The target is a thioredoxin-dependent peroxiredoxin, or one domain of it: MDLKIGDPAPDFSLQDETGKLRQLSKFKGKKVALYFYPKDNTRGCTSQACSFRDGYQQLQENGITVLGISYDSPESHRQFKEKHHLPFTLLSAEDKQVAKTYGAYGGLLWFLMPKRYTYLIDENGIVIEILKKVNVDRQAEEVLGVFKKNDSE

The starting design is a 63-residue minibinder: GPDLSKLSPKRAREFKKELDEEMSVFVYEMDRLFKAGDDKGEKRAEFEFLRLYMKLVDRFFNQ

Structure prediction before any mutation:
């Protein structure tokens, strides 16, 4: 069964860029933008990460935590963060299971990279939006807009 | 992915470098095709990259 709006976000524990395990359920109480991306240091993925970096203060002011996930290793993530001064956590899903569980998995190249999907998760750990067609240049704005709309409803 | 321990350290670095370069080109192309709404182009690009990947693996591990 595919993950849907209104479902609890499936929990996981993945290594961040420092090798530390980060568990999604420990972010309850915060809004989470969980974004899957194909590969570190590619143009679209860099633009997407830089959009989140550039909007980071506004996201934080609205209680939004950003978590990026790719199949890249923790060391690759560390270098990617340093190169572009990314202030948020990058998680390594090298075994690909989390991407399968979320549905950010498929196509002919499923074994090399996840789909570019973003899951927006509220303070209670509930998925409130799934963005499958993201604007990599303005993704912080897209995410902020969704959470602000959700808050006013 | 393939078992990199079957390669010398130098060859493993070469394989990784070539794969990273090809994956970067592919992701760029897929992002462009996606933005243009070119579904057929996306499918063609996936098949072409899979073919390129298989040739790369063959060249490093079977030749």
């Amino acid at each position: 069964m595919d993950l849907k709006i209104g479902d609890p976000a499936p929990d996981f524990s993945l290594q961040d860029e420092t090798g530390k395990l980060r568990q999604l359920s420990k972010f309850k109480g915060k809004k989470v933008a969980l974004y899957f991306y194909p590969k570190d240091n590619t143009r679209g993925c860099t633009s997407q990460a830089c959009s989140f970096r550039d909007g980071y203060q506004q996201l934080q002011e609205n209680g939004i935590t950003v978590l990026g996930i790719s199949y890249d290793s923790p060391e690759s993530h560390r270098q990617f963060k340093e190169k572009h001064h990314l202030p948020f956590t990058l998680l390594s899903a090298e075994d690909k299971q989390v991407a399968k569980t979320y549905g950010a998995y498929g196509g002919l190249l499923w074994f090399l990279m996840p789909k570019r999907y973003t899951y927006l998760i509220d303070e209670n750990g509930i998925v409130i939006e799934i963005l499958k067609k993201v604007n990599v240049d303005r993704q912080a704005e897209e995410v902020l807009g969704v959470f602000k709309k959700n808050d006013s409803e | 992915g393939p078992d990199l321990s079957k390669l010398s350290p130098k060859r493993a670095r070469e394989f990784k470098k070539e794969l990273d370069e090809e994956m970067s080109v592919f992701v760029y192309e897929m992002d462009r095709l996606f933005k243009a709404g070119d579904d057929k182009g996306e499918k063609r690009a996936e098949f072409e990259f899979l073919r390129l990947y298989m040739k790369l693996v063959d060249r490093f591990f079977n030749q």

The site is mostly loops. On the target, Pro38, Lys39, Thr42 and helical Arg43 lie near a hydrophobic stretch from Leu108 to Met113, with Arg116 and Lys133 also within reach. The binder meets them with two helices. All structures and outcomes here are computed, so each verdict reflects a modelled interface and no experiment. Each mutant is compared with the parent sequence, the best design up to that point, and substitutions always refer to the binder.

What does Ser24Asp/Phe34Val do in helix 1?

Prediction: Computed binding goes up. Ser24 only grazes target Thr42, whereas Asp24 packs against it, forms a salt bridge with target Arg43 and hydrogen-bonds to that arginine's backbone. Val34 keeps the phenylalanine's contact with target Lys133. The new charge pair is the likelier cause, though it is not tested alone. This mutant becomes the parent sequence.

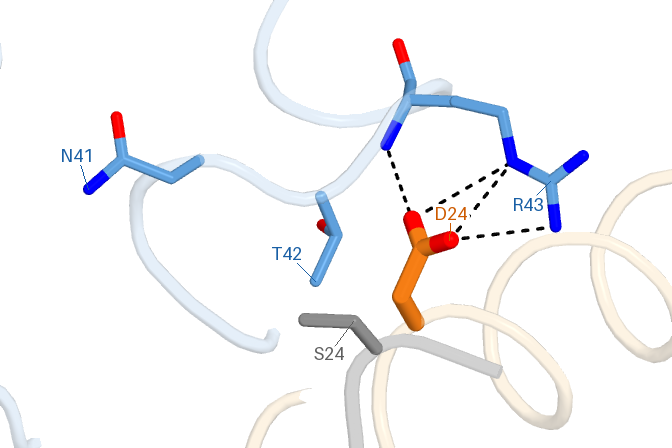
Ser24Asp near target Thr42 and Arg43, with the old side chain gray, the new one orange and target residues blue. Only one of the repeated predictions is pictured each time, with dashes for its possible hydrogen bonds; only those that persist from model to model count as bonds in the text.

How does Phe26Tyr/Tyr28Trp, also in helix 1, compare?

Prediction: It is superior by the score. Both rings keep their target partners, Leu109 and Met113 for position 26 and Arg43 for position 28. On helix 2, Glu46 gains a hydrogen bond to the backbone of target Leu108, and Leu50 gains packing on that leucine, so the benefit may be indirect. Both substitutions are carried forward.

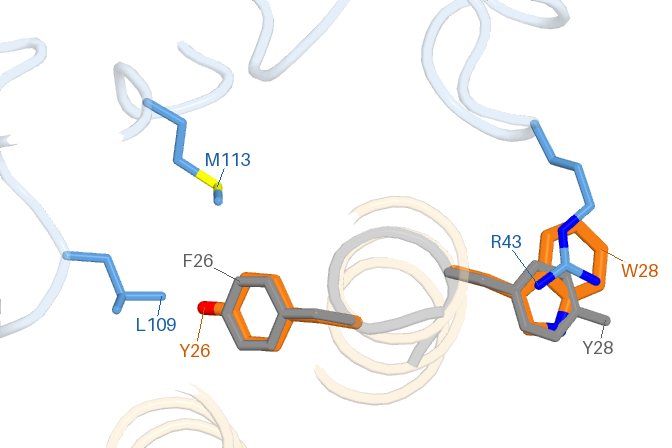
Phe26Tyr/Tyr28Trp with target Arg43, Leu109 and Met113.

What happens with Glu46Leu/Phe49Tyr in helix 2?

Prediction: Computed binding drops steeply, and the binder cannot be placed reliably. In the parent sequence, which stays, Glu46 lies along target Gly107 to Leu109 and Phe49 against target Leu109 and Leu112. Leucine cannot make the glutamate's hydrogen bond, which may contribute.

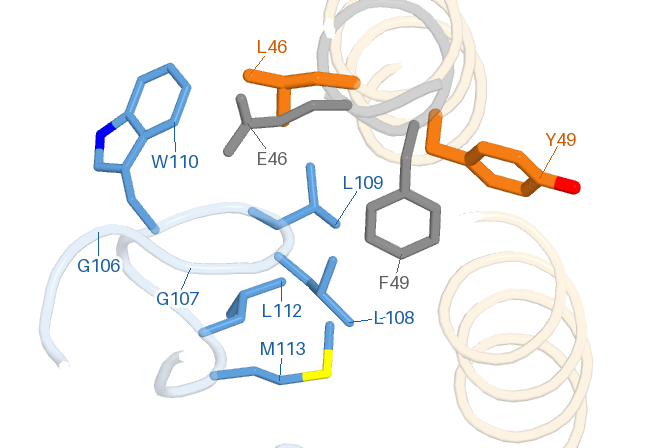
Glu46Leu/Phe49Tyr beside target Gly107, Leu108, Leu109 and Leu112.

And with Met23Glu/Tyr53Trp, one in each helix?

Prediction: Computed binding holds about level, so the parent sequence is kept. Glu23 retains methionine's packing on target Lys39 and Met113 and adds a salt bridge to Lys39, but binder Asp20 loses its own, suggesting a mere trade. Trp53 covers target Phe111 and Leu112 as tyrosine does.

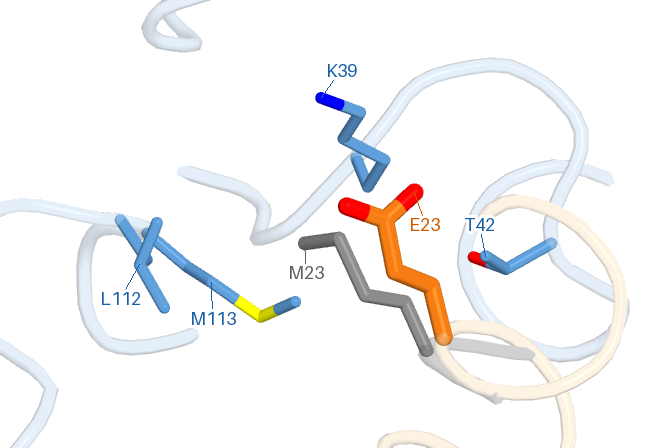
Met23Glu with target Lys39 and Met113.

What follows from Asp24Leu/Glu46Ile?

Prediction: The mutant is far inferior by the score, has no dependable bound structure and is set aside. Hydrocarbon side chains can reproduce neither Asp24's polar bonds to target Arg43 nor Glu46's bond to the target Leu108 backbone. Either loss could be responsible.

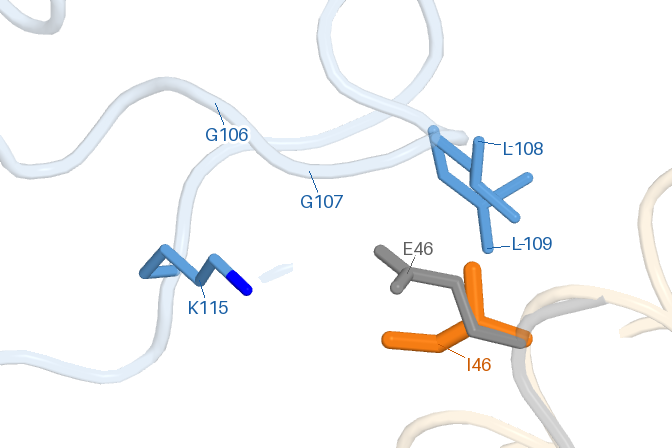
Glu46Ile laid onto the earlier design's pose, beside target Gly107, Leu108 and Leu109.

How does Val27Ile/Lys35Leu fare in helix 1?

Prediction: Computed binding rises. Ile27 keeps valine's contacts with target Pro38 and Thr42, and its extra carbon brings target Met113 within reach. Leu35 brushes target Lys133 and Val134, where lysine has no lasting partner in the parent sequence. Fuller nonpolar packing plausibly explains the gain, and the pair joins the parent sequence.

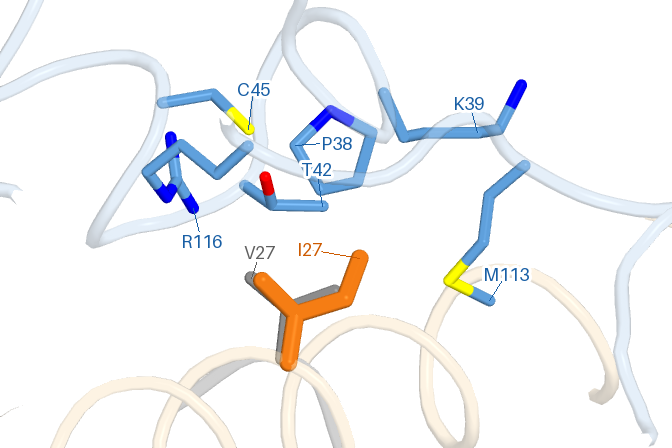
Val27Ile among target Pro38, Thr42 and Met113.

What about Val25Asp/Trp28Phe, further back along that helix?

Prediction: The score is essentially unchanged, as is the parent sequence. Asp25 forms a salt bridge with target Arg43, which valine hardly reaches, and Phe28 packs on Arg43 as tryptophan does. A second acid may add little where Asp24 already pairs with the charge, or the two substitutions may offset each other.

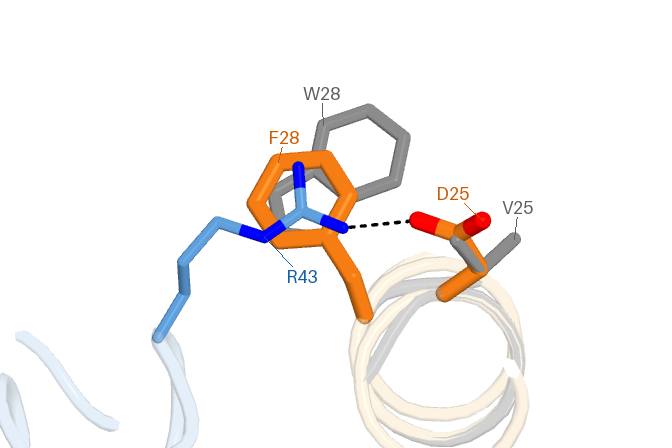
Val25Asp/Trp28Phe around target Arg43.

What is the effect of Met23Lys/Asp24Tyr, neighbors in helix 1?

Prediction: Computed binding falls sharply, and the mutant is dropped. Tyr24 still touches target Thr42 but gives up all of aspartate's contacts with Arg43. Lys23 adds packing and a backbone hydrogen bond at target Leu112, yet puts a positive charge beside target Lys39, which may also cost something.

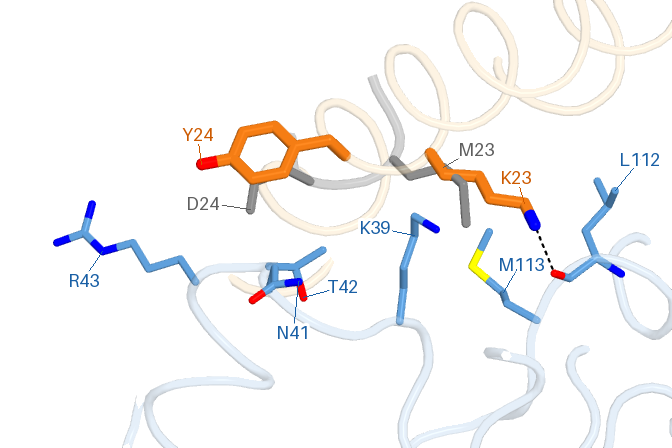
Met23Lys/Asp24Tyr with target Lys39, Thr42, Arg43 and Leu112.

Where does Tyr26Asn/Tyr53Val leave the design?

Prediction: It is inferior by the score and is not kept. Asn26 loses the ring's packing on target Leu109 and Met113, while Val53 holds target Phe111 but not Leu112. Smaller side chains seem to cover this hydrophobic stretch poorly, even though other binder residues pick up contacts there.

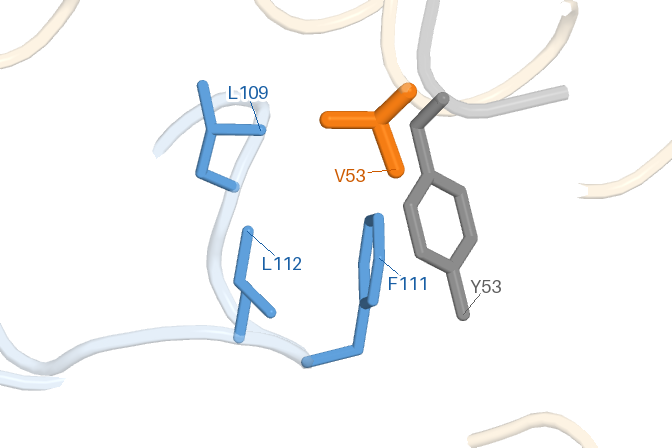
Tyr53Val beside target Phe111 and Leu112.

What comes of Phe49Tyr/Tyr53His in helix 2?

Prediction: Computed binding goes down, so the parent sequence stands. Tyr49 rests on target Leu109 just as phenylalanine does. His53 keeps target Leu112 but loses Phe111, suggesting that a smaller, more polar ring suits this greasy surface less well.

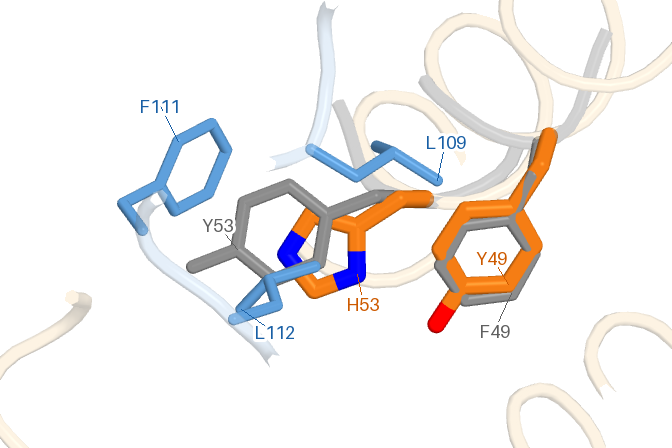
Phe49Tyr/Tyr53His with target Leu109, Phe111 and Leu112.

How does Asp24Glu/Glu46Gln, one substitution per helix, perform?

Prediction: The mutant is inferior by the score and goes no further. Glu24 keeps the hydrogen bond to the target Arg43 backbone but loses the salt bridge, perhaps because its longer chain misplaces the charge. Gln46 moves from target Leu108 to Leu109 and no longer bonds to the backbone.

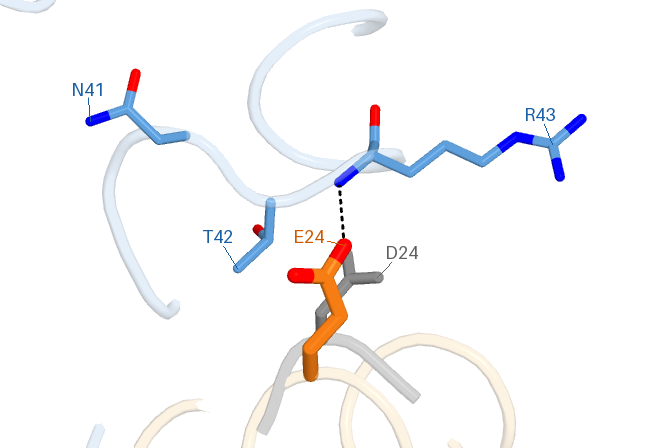
Asp24Glu near target Thr42 and Arg43.

What does Met23Val/Tyr53Asn bring?

Prediction: Computed binding declines, and neither substitution is kept. Val23 only skims target Lys39 and Met113, against which methionine packs, and Asn53 leaves target Phe111 and Leu112 altogether. Both side chains appear too short for their partners.

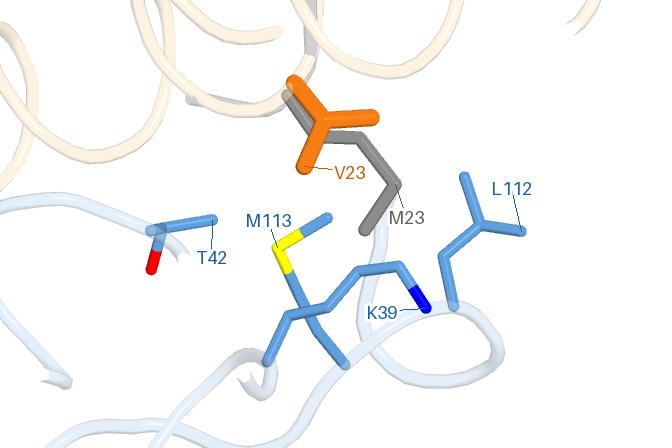
Met23Val with target Lys39, Thr42 and Met113.

How about Asp24Tyr/Val34Gln in helix 1?

Prediction: By the score it is much inferior, leaving the parent sequence in place. Tyr24 packs on target Lys39 and Thr42 instead of bonding to Arg43, and Gln34 loses valine's contact with target Lys133. Both Tyr24 mutants suffer badly, which points toward the missing aspartate.

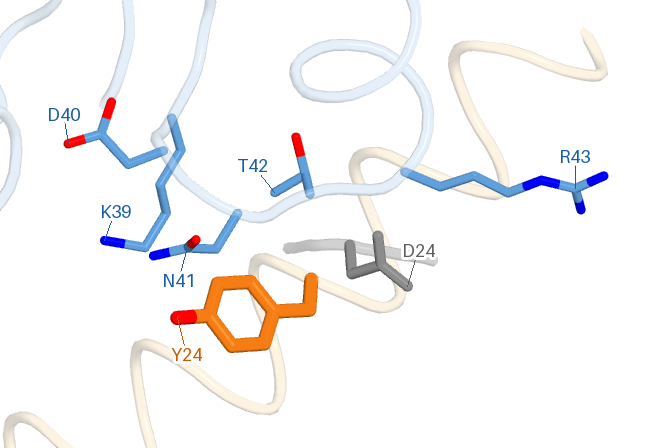
Asp24Tyr beside target Lys39, Thr42 and Arg43.

What results from Met23Gly/Leu35Ala in the same helix?

Prediction: Computed binding goes down, and the mutant is discarded. Gly23 has no side chain to lay on target Lys39 and Met113, and glycine also tends to destabilize helices. Ala35 gives up leucine's light touch on target Lys133 and Val134, probably the smaller loss.

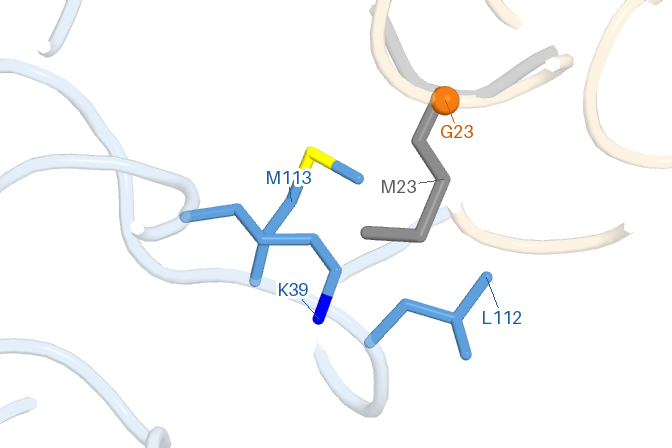
Met23Gly near target Lys39 and Met113.

How does helix 2 respond to Phe49Asn/Leu50Trp?

Prediction: A large fall in computed binding rules this mutant out. Asn49 scarcely reaches target Leu109, where phenylalanine packs. Trp50 keeps leucine's contacts with target Leu108 and Leu109 but loses Phe111, so added bulk apparently cannot replace a close hydrophobic fit.

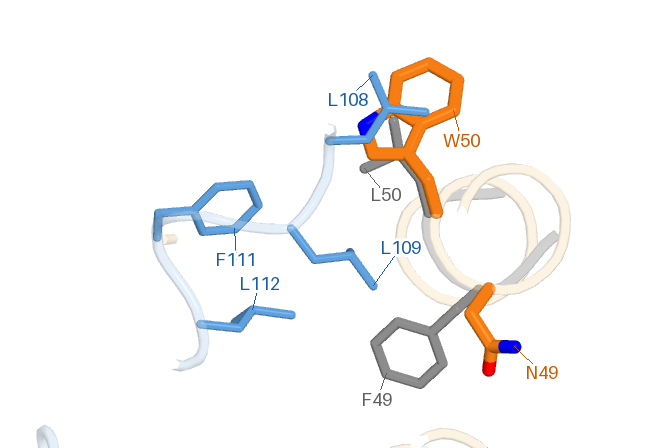
Phe49Asn/Leu50Trp with target Leu108, Leu109 and Phe111.

And to Glu46Gln/Tyr53Arg?

Prediction: This mutant is far inferior by the score and is also left behind. Gln46 packs on target Leu108 without glutamate's backbone hydrogen bond. Arg53 shifts from target Phe111 and Leu112 to Trp110 and Phe111, bringing a charge to a nonpolar patch. Both changes may hurt.

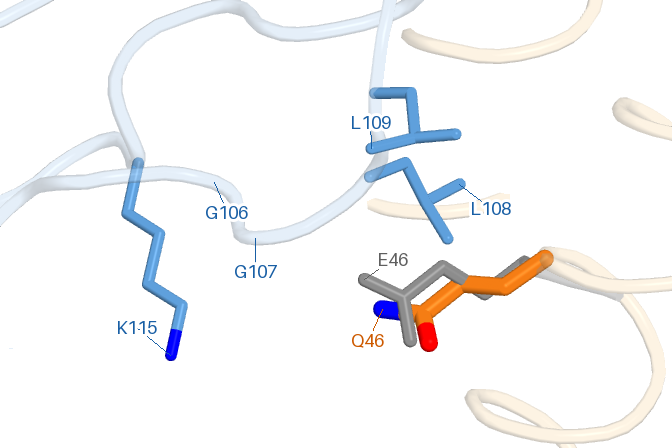
Glu46Gln beside target Gly107, Leu108 and Leu109.

What does Asp24Glu/Phe47Met do across the two helices?

Prediction: Computed binding is lower, and the parent sequence remains. Met47 preserves phenylalanine's contact with target Leu108. Glu24 again lacks the salt bridge to target Arg43, and binder Ile27 again loses target Thr42, so the longer acid is the likelier cause.

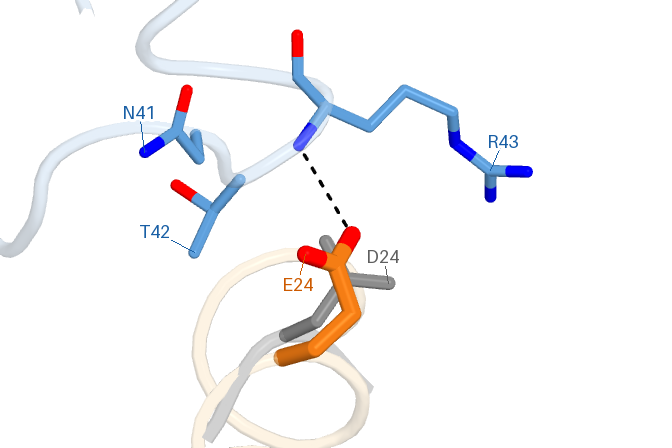
Asp24Glu with target Asn41, Thr42 and Arg43.

The best design overall carries Ser24Asp/Phe26Tyr/Val27Ile/Tyr28Trp/Phe34Val/Lys35Leu. Its computed binding is far above that of the starting design, and its interface is modelled with confidence.

Its sequence is: GPDLSKLSPKRAREFKKELDEEMDVYIWEMDRLVLAGDDKGEKRAEFEFLRLYMKLVDRFFNQ

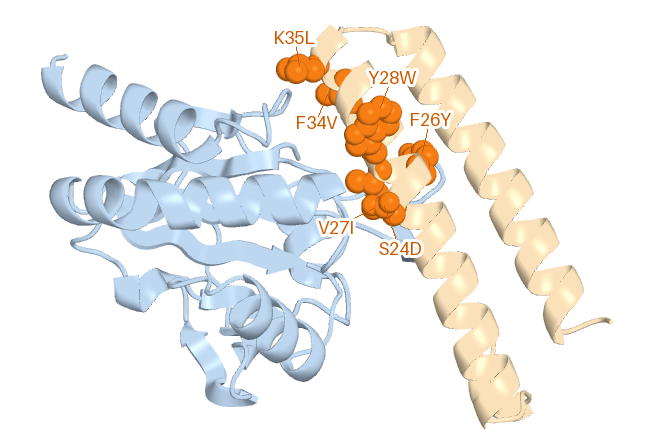
The whole final complex, with the target pale blue, the binder pale orange and side chains that differ from the start as orange spheres.

What does this target want from a binder?

The predictions favor two polar anchors, although every substitution was tested in a pair. Asp24 meets both the charge and the backbone of target Arg43, and Glu46 bonds to the backbone of target Leu108. Binder Asp20 and Asp31 add salt bridges to target Lys39 and Arg116.

Around these, the predictions favor well-fitted packing: a long side chain at 23, isoleucine at 27, aromatic rings at 26 and 28, and valine at 34. On helix 2, Phe47, Phe49, Leu50 and a large ring at 53, tyrosine or tryptophan, cover the target's hydrophobic stretch.

They argue against replacing either anchor, even with a close relative, and against shrinking positions 23, 26, 49 or 53. Tryptophan at 50 and positive charges at 23 or 53 appear only in mutants with much lower computed binding, while extra acids at 23 or 25 bring no evident gain.